Variants of a minibinder against SecB

The target is the preprotein translocase subunit SecB from Burkholderiaceae.

Target sequence: MNNEALNKVLDHLHVQAVYPTRIAGEVAPWFDRRQTFDSFTRVNWMTSEVSAEEIQFSNPAGDQVLYLLKFLAKTRTSIVRSGDVSVPGDQEELNESDIVLALNVDFAVEYAVIGCKPEELNPEGMAEFATHNMPYHLWPYYRQTVQDLALRMQVPIPTIPSFRVNESHQPKKK

Starting binder sequence: VQIVDLDGLSRAEFDELKRRVAKYDINVIFFSLLKDTSLYAQVDGGDEDVEIVKRLADEVLAES

This is the structural model for those sequences.
Amino acid sequence: MNNEALNKVLDHLHVQAVYPTRIAGEVAPWFDRRQTFDSFTRVNWMTSEVSAEEIQFSNPAGDQVLYLLKFLAKTRTSIVRSGDVSVPGDQEELNESDIVLALNVDFAVEYAVIGCKPEELNPEGMAEFATHNMPYHLWPYYRQTVQDLALRMQVPIPTIPSFRVNESHQPKKK
Amino acid sequence: VQIVDLDGLSRAEFDELKRRVAKYDINVIFFSLLKDTSLYAQVDGGDEDVEIVKRLADEVLAES
């Protein structure tokens, strides 16, 4: 982690909102909600895009500008029956026939940009922020959303692991 | 993590690049910090992933 670059952006970014923008999910057609099973949860996430928006407004004191950043984060959550075999490592491919529930939920995480314009933000600091800080703000909303969806779909509520900021380990893709 | 400067692309070209890159298994974040400028990509991968993003950007520019 490049702490020097990160420190150049931290004081400028103030989280305003976290909300889903896409929800897609599927329960396996063979799943029987009345049967117990051993399971594990596989989580993959990534930041896909960061975009800026300028909001202009007028009041009697004059015109004002608000700068917003929107981080788009993609998440995929799989609840997998484990059977009597060991749980696959985080890098191992899942057996699709064991997937009980697959959820793809995209989130927007919005920040106010204070004290500079978005184009003035240090790119390396933004890259560090997107990897380490933005996910920290996302995680409680992500966890709640996935658990609520699993409940609505009659699948046992998954245990979502905590996000680890200082040893941040983006889920390996694949 | 490497930064690929994309300021030479129009918005339409930037959007097309995103579509093409999505077909690859690359850990990439696209930044758009001003409507038509300050475009770049953060690639978290090896040099081959970076070269794919650069090649696709060049292809999109050449086709415009």
């Amino acid at each position: 982690m490049n702490n020097e670059a990160l420190n150049k952006v931290l004081d400028h970014l103030h989280v305003q909102a976290v909300y889903p923008t896409r929800i897609a999910g599927e329960v396996a057609p063979w799943f029987d909600r009345r049967q117990t099973f051993d399971s594990f949860t596989r989580v993959n996430w990534m930041t896909s895009e960061v975009s800026a928006e300028e909001i202009q407004f007028s009041n009697p004191a004059g015109d004002q500008v608000l700068y917003l950043l929107k981080f788009l984060a993609k998440t995929r959550t799989s609840i997998v029956r484990s059977g009597d075999v060991s749980v696959p490592g985080d890098q191992e491919e899942l057996n699709e026939s064991d997937i009980v529930l697959a959820l793809n939920v995209d989130f927007a995480v919005e920040y106010a940009v204070i004290g500079c314009k978005p184009e003035e933000l240090n790119p390396e600091g933004m890259a560090e922020f997107a990897t380490h800080n933005m996910p920290y703000h996302l995680w409680p909303y992500y966890r709640q959303t996935v658990q609520d969806l699993a409940l609505r779909m009659q699948v046992p509520i998954p245990t979502i692991p905590s996000f680890r900021v200082n040893e941040s380990h983006q889920p390996k893709k694949k | 993590v490497q930064i690929v400067d994309l300021d030479g692309l129009s918005r339409a070209e930037f959007d097309e690049l995103k579509r093409r890159v999505a077909k690859y298994d690359i850990n990439v974040i696209f930044f758009s910090l001003l409507k038509d400028t300050s475009l770049y990509a953060q690639v978290d991968g090896g040099d081959e992933d970076v070269e794919i993003v650069k090649r696709l950007a060049d292809e999109v520019l050449a086709e415009s």

Every structure here is a model, and each effect on binding comes from a computed interface score rather than an experiment.

Q: What does V1H, at the binder's N-terminus, do to the starting design?

A: Predicted affinity increases, and this variant becomes the running best. Val1 only grazes target Ala127, whereas His1 rests against it and hydrogen-bonds to target Glu124. Histidine probably suits this helix because its ring offers both a flat packing surface and a donor for the carboxylate.

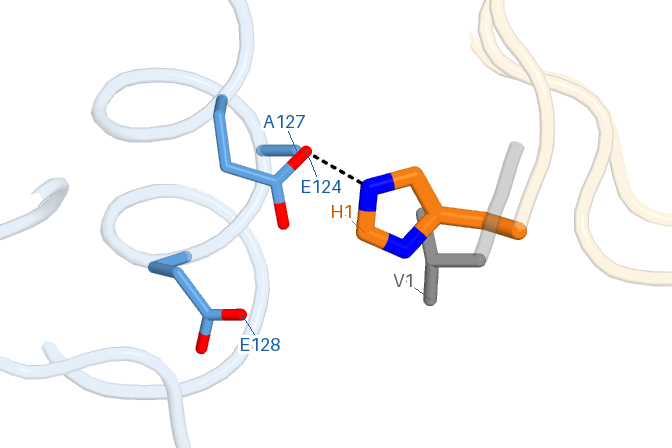
V1H near target Glu124, Ala127 and Glu128, with the old side chain gray, the new one orange and target residues blue. Dashes in these pictures mark polar contacts in a single prediction; a bond that most other predictions lack is treated as absent in the text.

Q: With His1 in place, how does S32L in the binder's second strand fare?

A: Predicted affinity falls, so Ser32 stays. Both serine and leucine form backbone hydrogen bonds with target Val50 and Ala52, pairing this strand with one of the target's. Those bonds survive the change, so the contacts do not explain the loss.

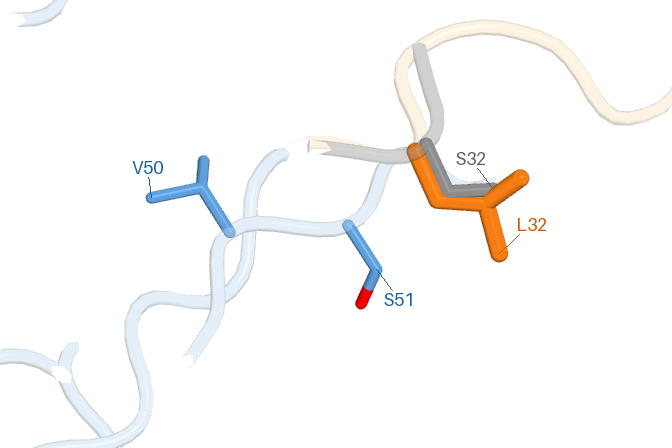
S32L beside target Val50 and Ser51.

Q: What follows from L33P, in the loop just after that strand?

A: The change is expected to hurt and is not kept. Leu33 lies against target Pro118, and Pro33 touches both Pro118 and Glu119. Contact persists, but proline's short, rigid ring may fit this spot less well than leucine does.

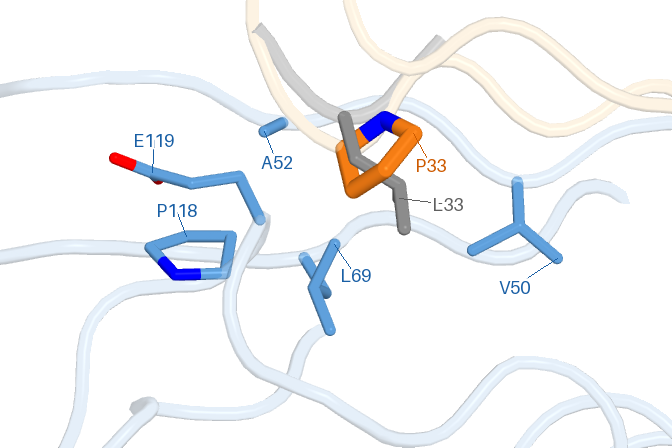
L33P among target Ala52, Leu69, Pro118 and Glu119.

Q: How does the binder respond to I29V in the second strand together with L33R?

A: Predicted affinity is far lower, and the variant cannot be placed reliably on the target. In the running best, Ile29 contacts target Thr47 and Glu49, and Leu33 contacts target Pro118. Valine shortens one side chain and arginine brings charge to a nonpolar contact; either or both could be responsible.

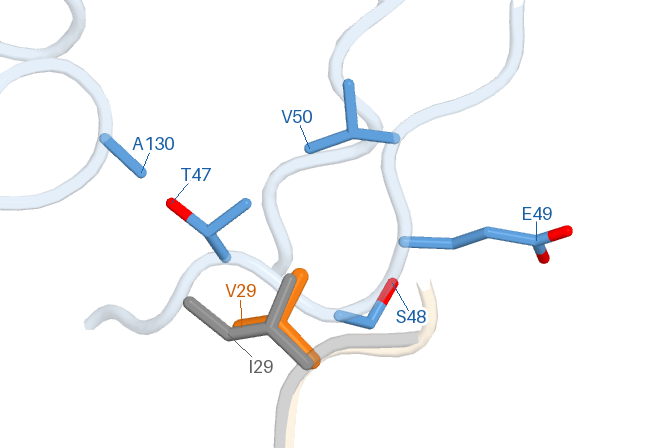
I29V near target Thr47 and Glu49, with the variant laid onto the earlier design's pose.

Q: What about F30I and Y40I, in the binder's second and third strands?

A: Predicted affinity drops sharply, with no trustworthy binding arrangement. Beforehand, Phe30 makes backbone hydrogen bonds with target Ser48 and Val50, while Tyr40 leans on target Pro123. Aromatic rings often pack well against proline and help support a fold, but the effects of removing these two cannot be separated.

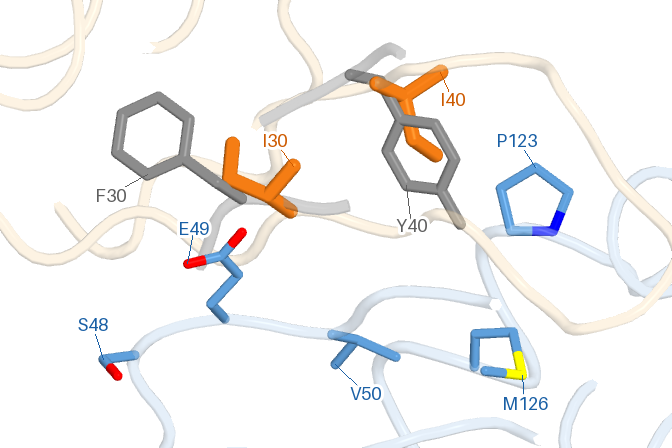
F30I and Y40I laid onto the earlier design's pose, near target Ser48, Val50 and Pro123.

Q: What is the effect of the binder loop changes L34K and G46D?

A: Predicted affinity rises, and both join His1 in the running best. Leu34 simply packs against target Glu119; Lys34 keeps that packing and adds a salt bridge. Binder position 46 has no lasting target contact before or after. Charge pairing is a plausible explanation, though L34K is not tested alone.

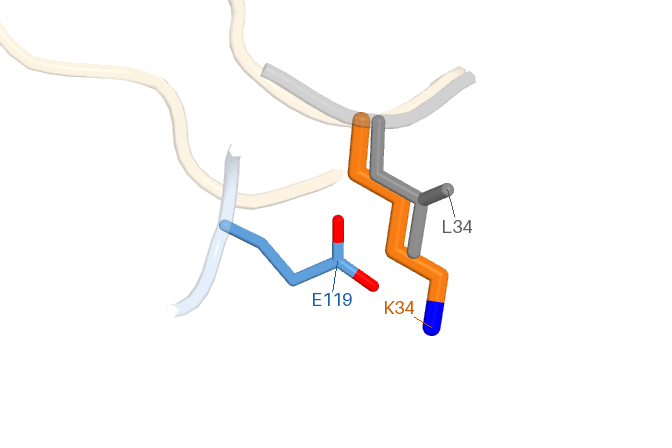
L34K beside target Glu119.

Q: How does F14Y in the binder's first helix, combined with D46L, compare?

A: Predicted affinity is about the same, and the running best stands. Phe14 hardly reaches target Glu49, while Tyr14 hydrogen-bonds to it. Leu46 gains contact with target Lys173 and Lys174, and binder Asp25 gains a backbone hydrogen bond with target Lys172. These contacts bring no net benefit, perhaps because exposed polar groups are already well served by water.

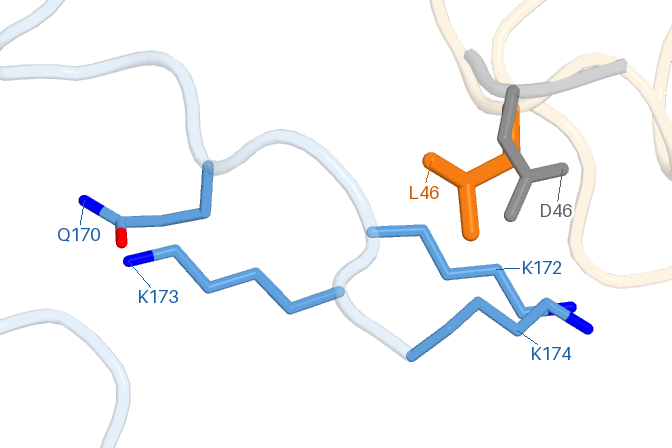
D46L near target Lys172, Lys173 and Lys174.

Q: What happens with V28S and F31L, both in the binder's second strand?

A: The variant is far inferior by the score, and its position on the target is uncertain. Val28 lightly brushes target Met46, Thr47 and Ser48, and Phe31 sits against target Val50 and Met126. Serine favors strands less than valine does, and leucine is smaller than phenylalanine, so either change might unsettle the pairing.

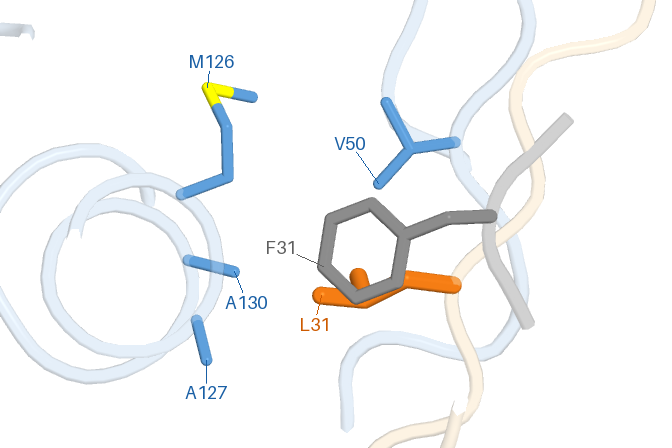
F31L near target Val50, Met126, Ala127 and Ala130.

Q: And V28W alone?

A: Predicted affinity decreases greatly. Unlike the glancing valine, Trp28 presses against target Met46 and Ser48. Binder His1 also gains contact with target Glu128, but binder Ile29 loses target Glu49. The bulky ring may disturb how the strands lie together, outweighing its extra packing.

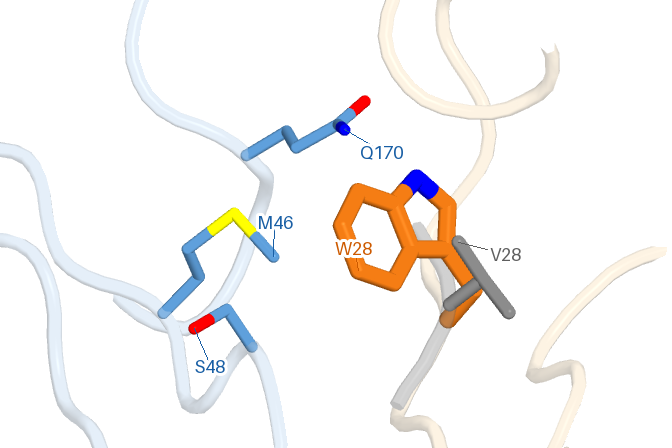
V28W with target Met46, Ser48 and Gln170.

Q: What comes of pairing L33A with another binder loop change, D44W?

A: Predicted affinity is lower. Leu33 contacts target Pro118 and Glu119 in the running best, while Ala33 merely skims target Ala52. Trp44 reaches target Ala127, where Asp44 has no stable contact. The binder shifts: its His1 and Ile29 lose their packing, and its Phe14 and Ser32 engage target Glu49, which also comes close to the like-charged binder Asp15. Lost packing and repulsion may both contribute, and neither change can be singled out.

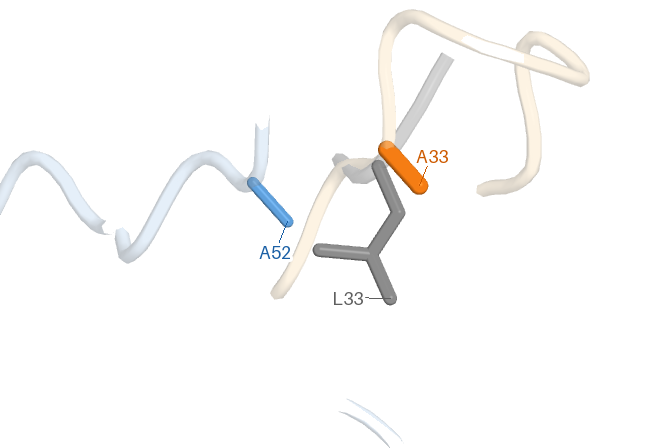
L33A near target Ala52, with the old binder laid onto the new pose.

Q: How does S32L fare when accompanied by D46H?

A: Predicted affinity falls steeply, and no dependable complex emerges. Ser32 normally pairs with the backbone of target Val50 and Ala52, while binder Asp46 has no steady partner. S32L is already unfavorable alone, but the larger loss could reflect His46, the combination or the updated running best.

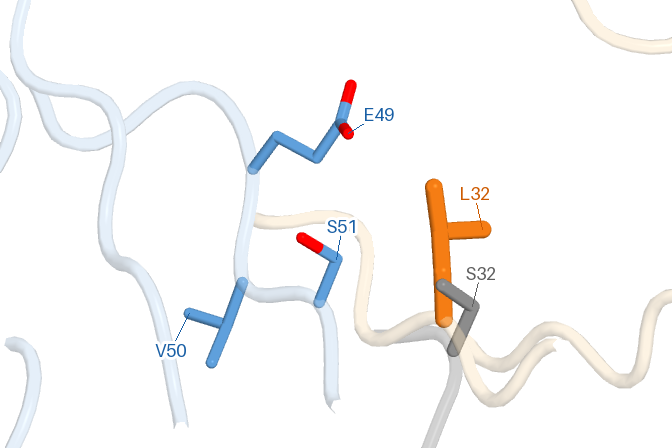
S32L near target Glu49, Val50 and Ser51.

Q: What does I26W do in the loop before the binder's second strand?

A: It leaves predicted affinity essentially unchanged and is not adopted. Ile26 has no consistent target contact, whereas Trp26 lies against target Lys172, and binder Asn27 meets target Pro171. Binder Ile29 loses target Glu49, so gains on the target's tail may be offset along the strand.

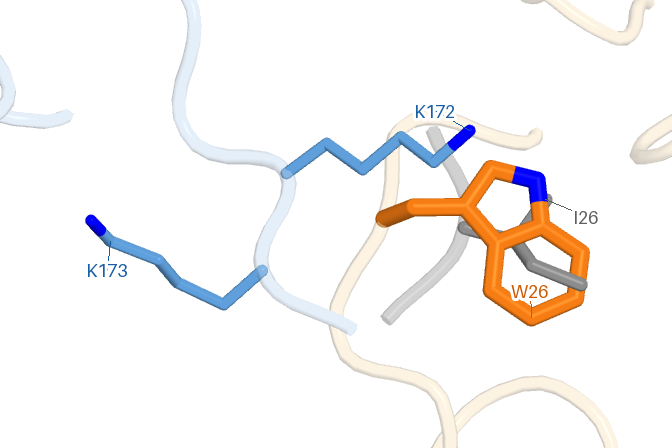
I26W beside target Lys172 and Lys173.

Q: What is the result of F30V on its own?

A: It is expected to hurt badly. The binder moves, and the backbone hydrogen bonds of its position 30 switch from target Ser48 and Val50 to Thr47 and Ser48. Although those bonds involve no side chain, the phenyl ring seems to help hold the strands in alignment. That reading also fits the variant containing F30I.

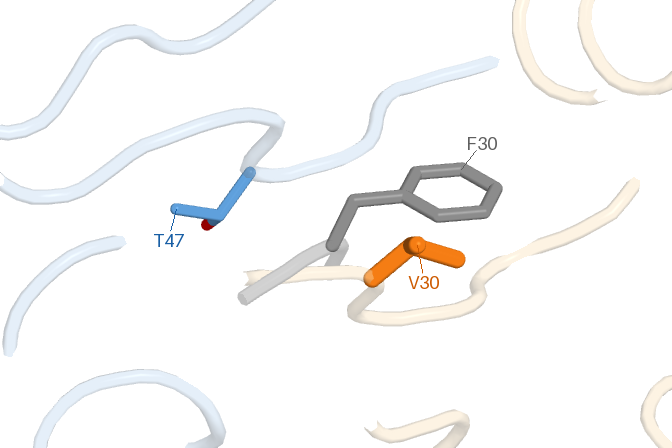
F30V near target Thr47, with the old binder laid onto the new pose.

Q: How do S32P and K34G act together?

A: Predicted affinity is much lower. Pro32 touches target Val50 but lacks serine's backbone bonds to Val50 and Ala52; proline has no amide hydrogen to donate. Gly34 gives up the packing and salt bridge with target Glu119, and binder Lys18 stops packing against target Glu49. Both changes remove interactions, so their shares are unknown.

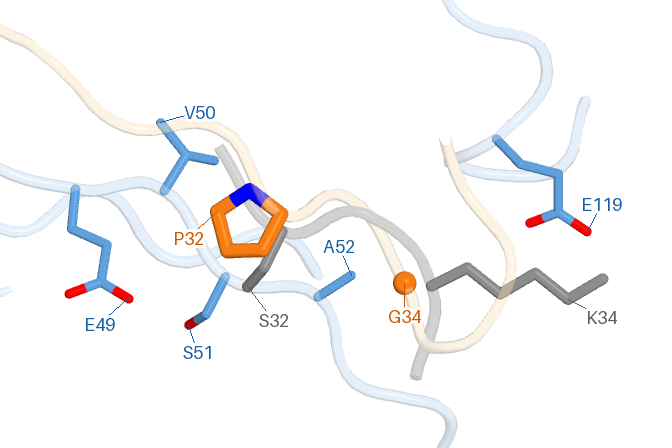
S32P and K34G with target Glu49, Val50, Ala52 and Glu119.

Q: Where does L33F stand against the running best?

A: It is inferior by the score. Phe33 retains leucine's contacts with target Pro118 and Glu119 and adds target Val50, Ala52, Leu69 and Met126, while binder Ile29 loses target Glu49. The larger ring may enter this nonpolar patch at the expense of the fit nearby.

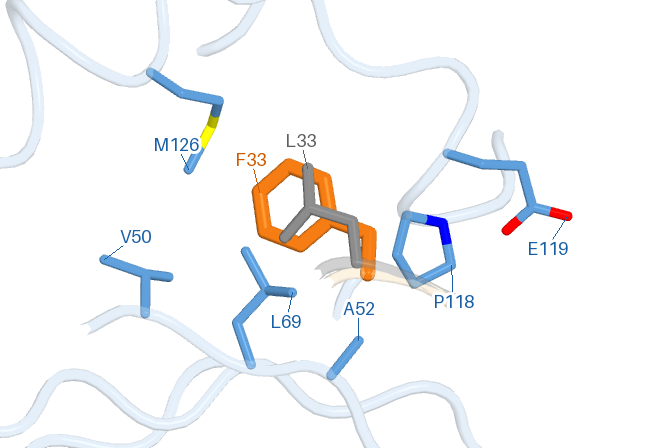
L33F among target Val50, Ala52, Leu69, Pro118, Glu119 and Met126.

Q: What if F31L is combined with I26Y?

A: Predicted affinity holds roughly steady, and neither change is kept. Tyr26 makes faint new contact with target Lys173. Leu31 keeps target Val50 and trades Met126 for Pro123. Binder His1 exchanges packing on target Ala127 for a hydrogen bond to Glu128, binder Ile3 gains target Pro123 and Glu124, and binder Ile29 loses target Glu49. Leucine appears tolerable here, which casts suspicion on V28S in the earlier pair without proving it responsible.

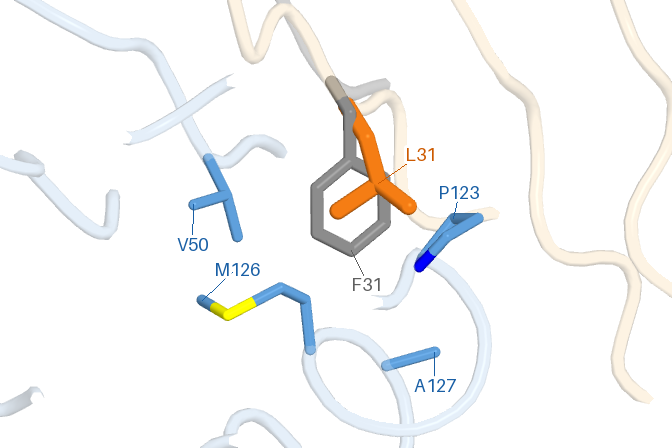
F31L with target Val50, Pro123, Met126 and Ala127.

Q: What do Y40F and I52K, the latter in the binder's second helix, produce?

A: The variant is about level by the score, so the running best remains. Phe40 rests on target Pro123 as Tyr40 does, suggesting that the hydroxyl is dispensable. Binder position 52 has no persistent target contact with either side chain, and binder Ser38 picks up target Glu119.

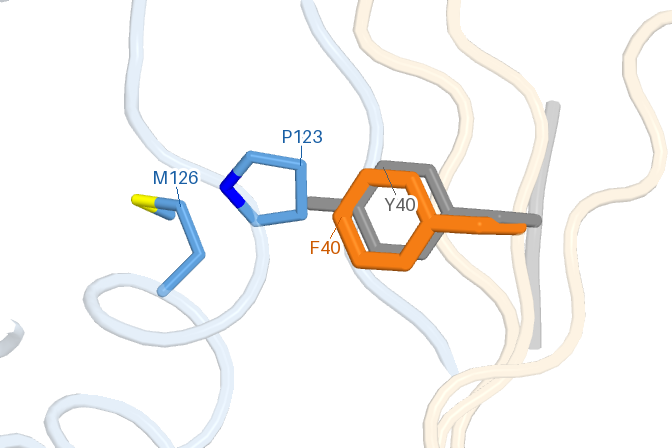
Y40F beside target Pro123 and Met126.

Q: And Y40F together with L33V?

A: Predicted affinity decreases. Phe40 still meets target Pro123, while Val33 keeps target Pro118 and swaps Glu119 for Leu69 and Met126. Binder Ser32 gains a hydrogen bond to target Glu49 but loses its backbone bond to Ala52, and target Ala127 contacts binder Phe31 in place of His1 and Gln42. Since Y40F is tolerated in the previous pair, L33V is the likelier cause, perhaps by loosening the end of the paired strand.

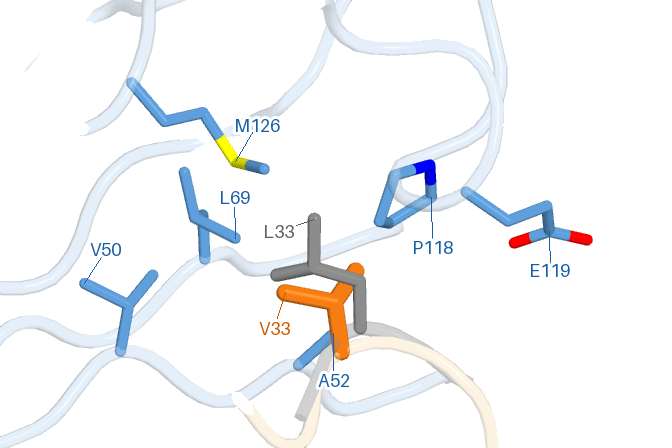
L33V among target Ala52, Leu69, Pro118, Glu119 and Met126.

Q: What is the effect of Q42S in the binder's third strand with D49E in its second helix?

A: Predicted affinity is far higher, and both changes enter the running best. Gln42 packs against target Ala127, which Ser42 scarcely reaches. The binder's new Glu49 just brushes target Lys174, where Asp49 has no steady contact. Meanwhile binder His1 gains a hydrogen bond to target Thr131, and binder Ile3 settles against target Pro123 and Glu124. The smaller serine may let the binder's N-terminus approach this helical surface, though the changes are not tested separately.

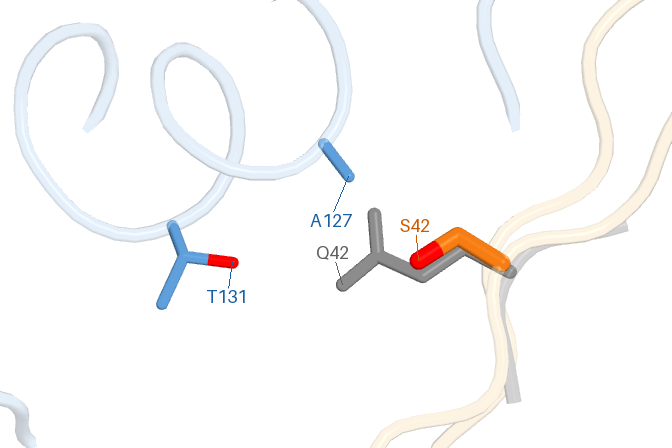
Q42S near target Ala127 and Thr131.

This variant is the best overall. It carries V1H, L34K, Q42S, G46D and D49E, with a confidently modelled interface and predicted affinity far above that of the start.

Final binder sequence: HQIVDLDGLSRAEFDELKRRVAKYDINVIFFSLKKDTSLYASVDGDDEEVEIVKRLADEVLAES

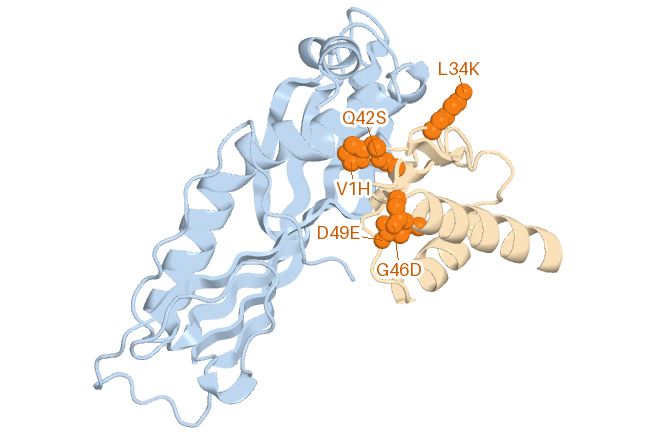
The final complex, with the target pale blue, the binder pale orange and side chains that differ from the start as orange spheres.

The predictions favor a binder whose strand pairs, through the backbone of Phe30 and Ser32, with target Ser48, Val50 and Ala52. Nonpolar binder side chains flank that pairing: Ile29 on target Thr47, Phe31 on target Val50 and Met126, Leu33 on target Pro118, and an aromatic ring at position 40 on target Pro123. Leucine seems acceptable at binder position 31, but every variant replacing Leu33 has lower predicted affinity.

Around this core, the predictions favor complementary polar groups: binder Lys18 and Lys34 opposite target Glu49 and Glu119, and binder His1 beside target Ala127 and Thr131. A small residue at binder position 42, tested only alongside D49E, accompanies packing by binder Ile3. Binder Asp25 and Asn27 reach the target's tail in the final model, although variants adding nonpolar contacts to that tail show no predicted gain.

The models argue against leucine or proline at binder position 32, beta-branched replacements for Phe30, and tryptophan or possibly serine in place of Val28. Extra contact from a larger side chain is not by itself expected to help, especially where it may disturb the paired strands.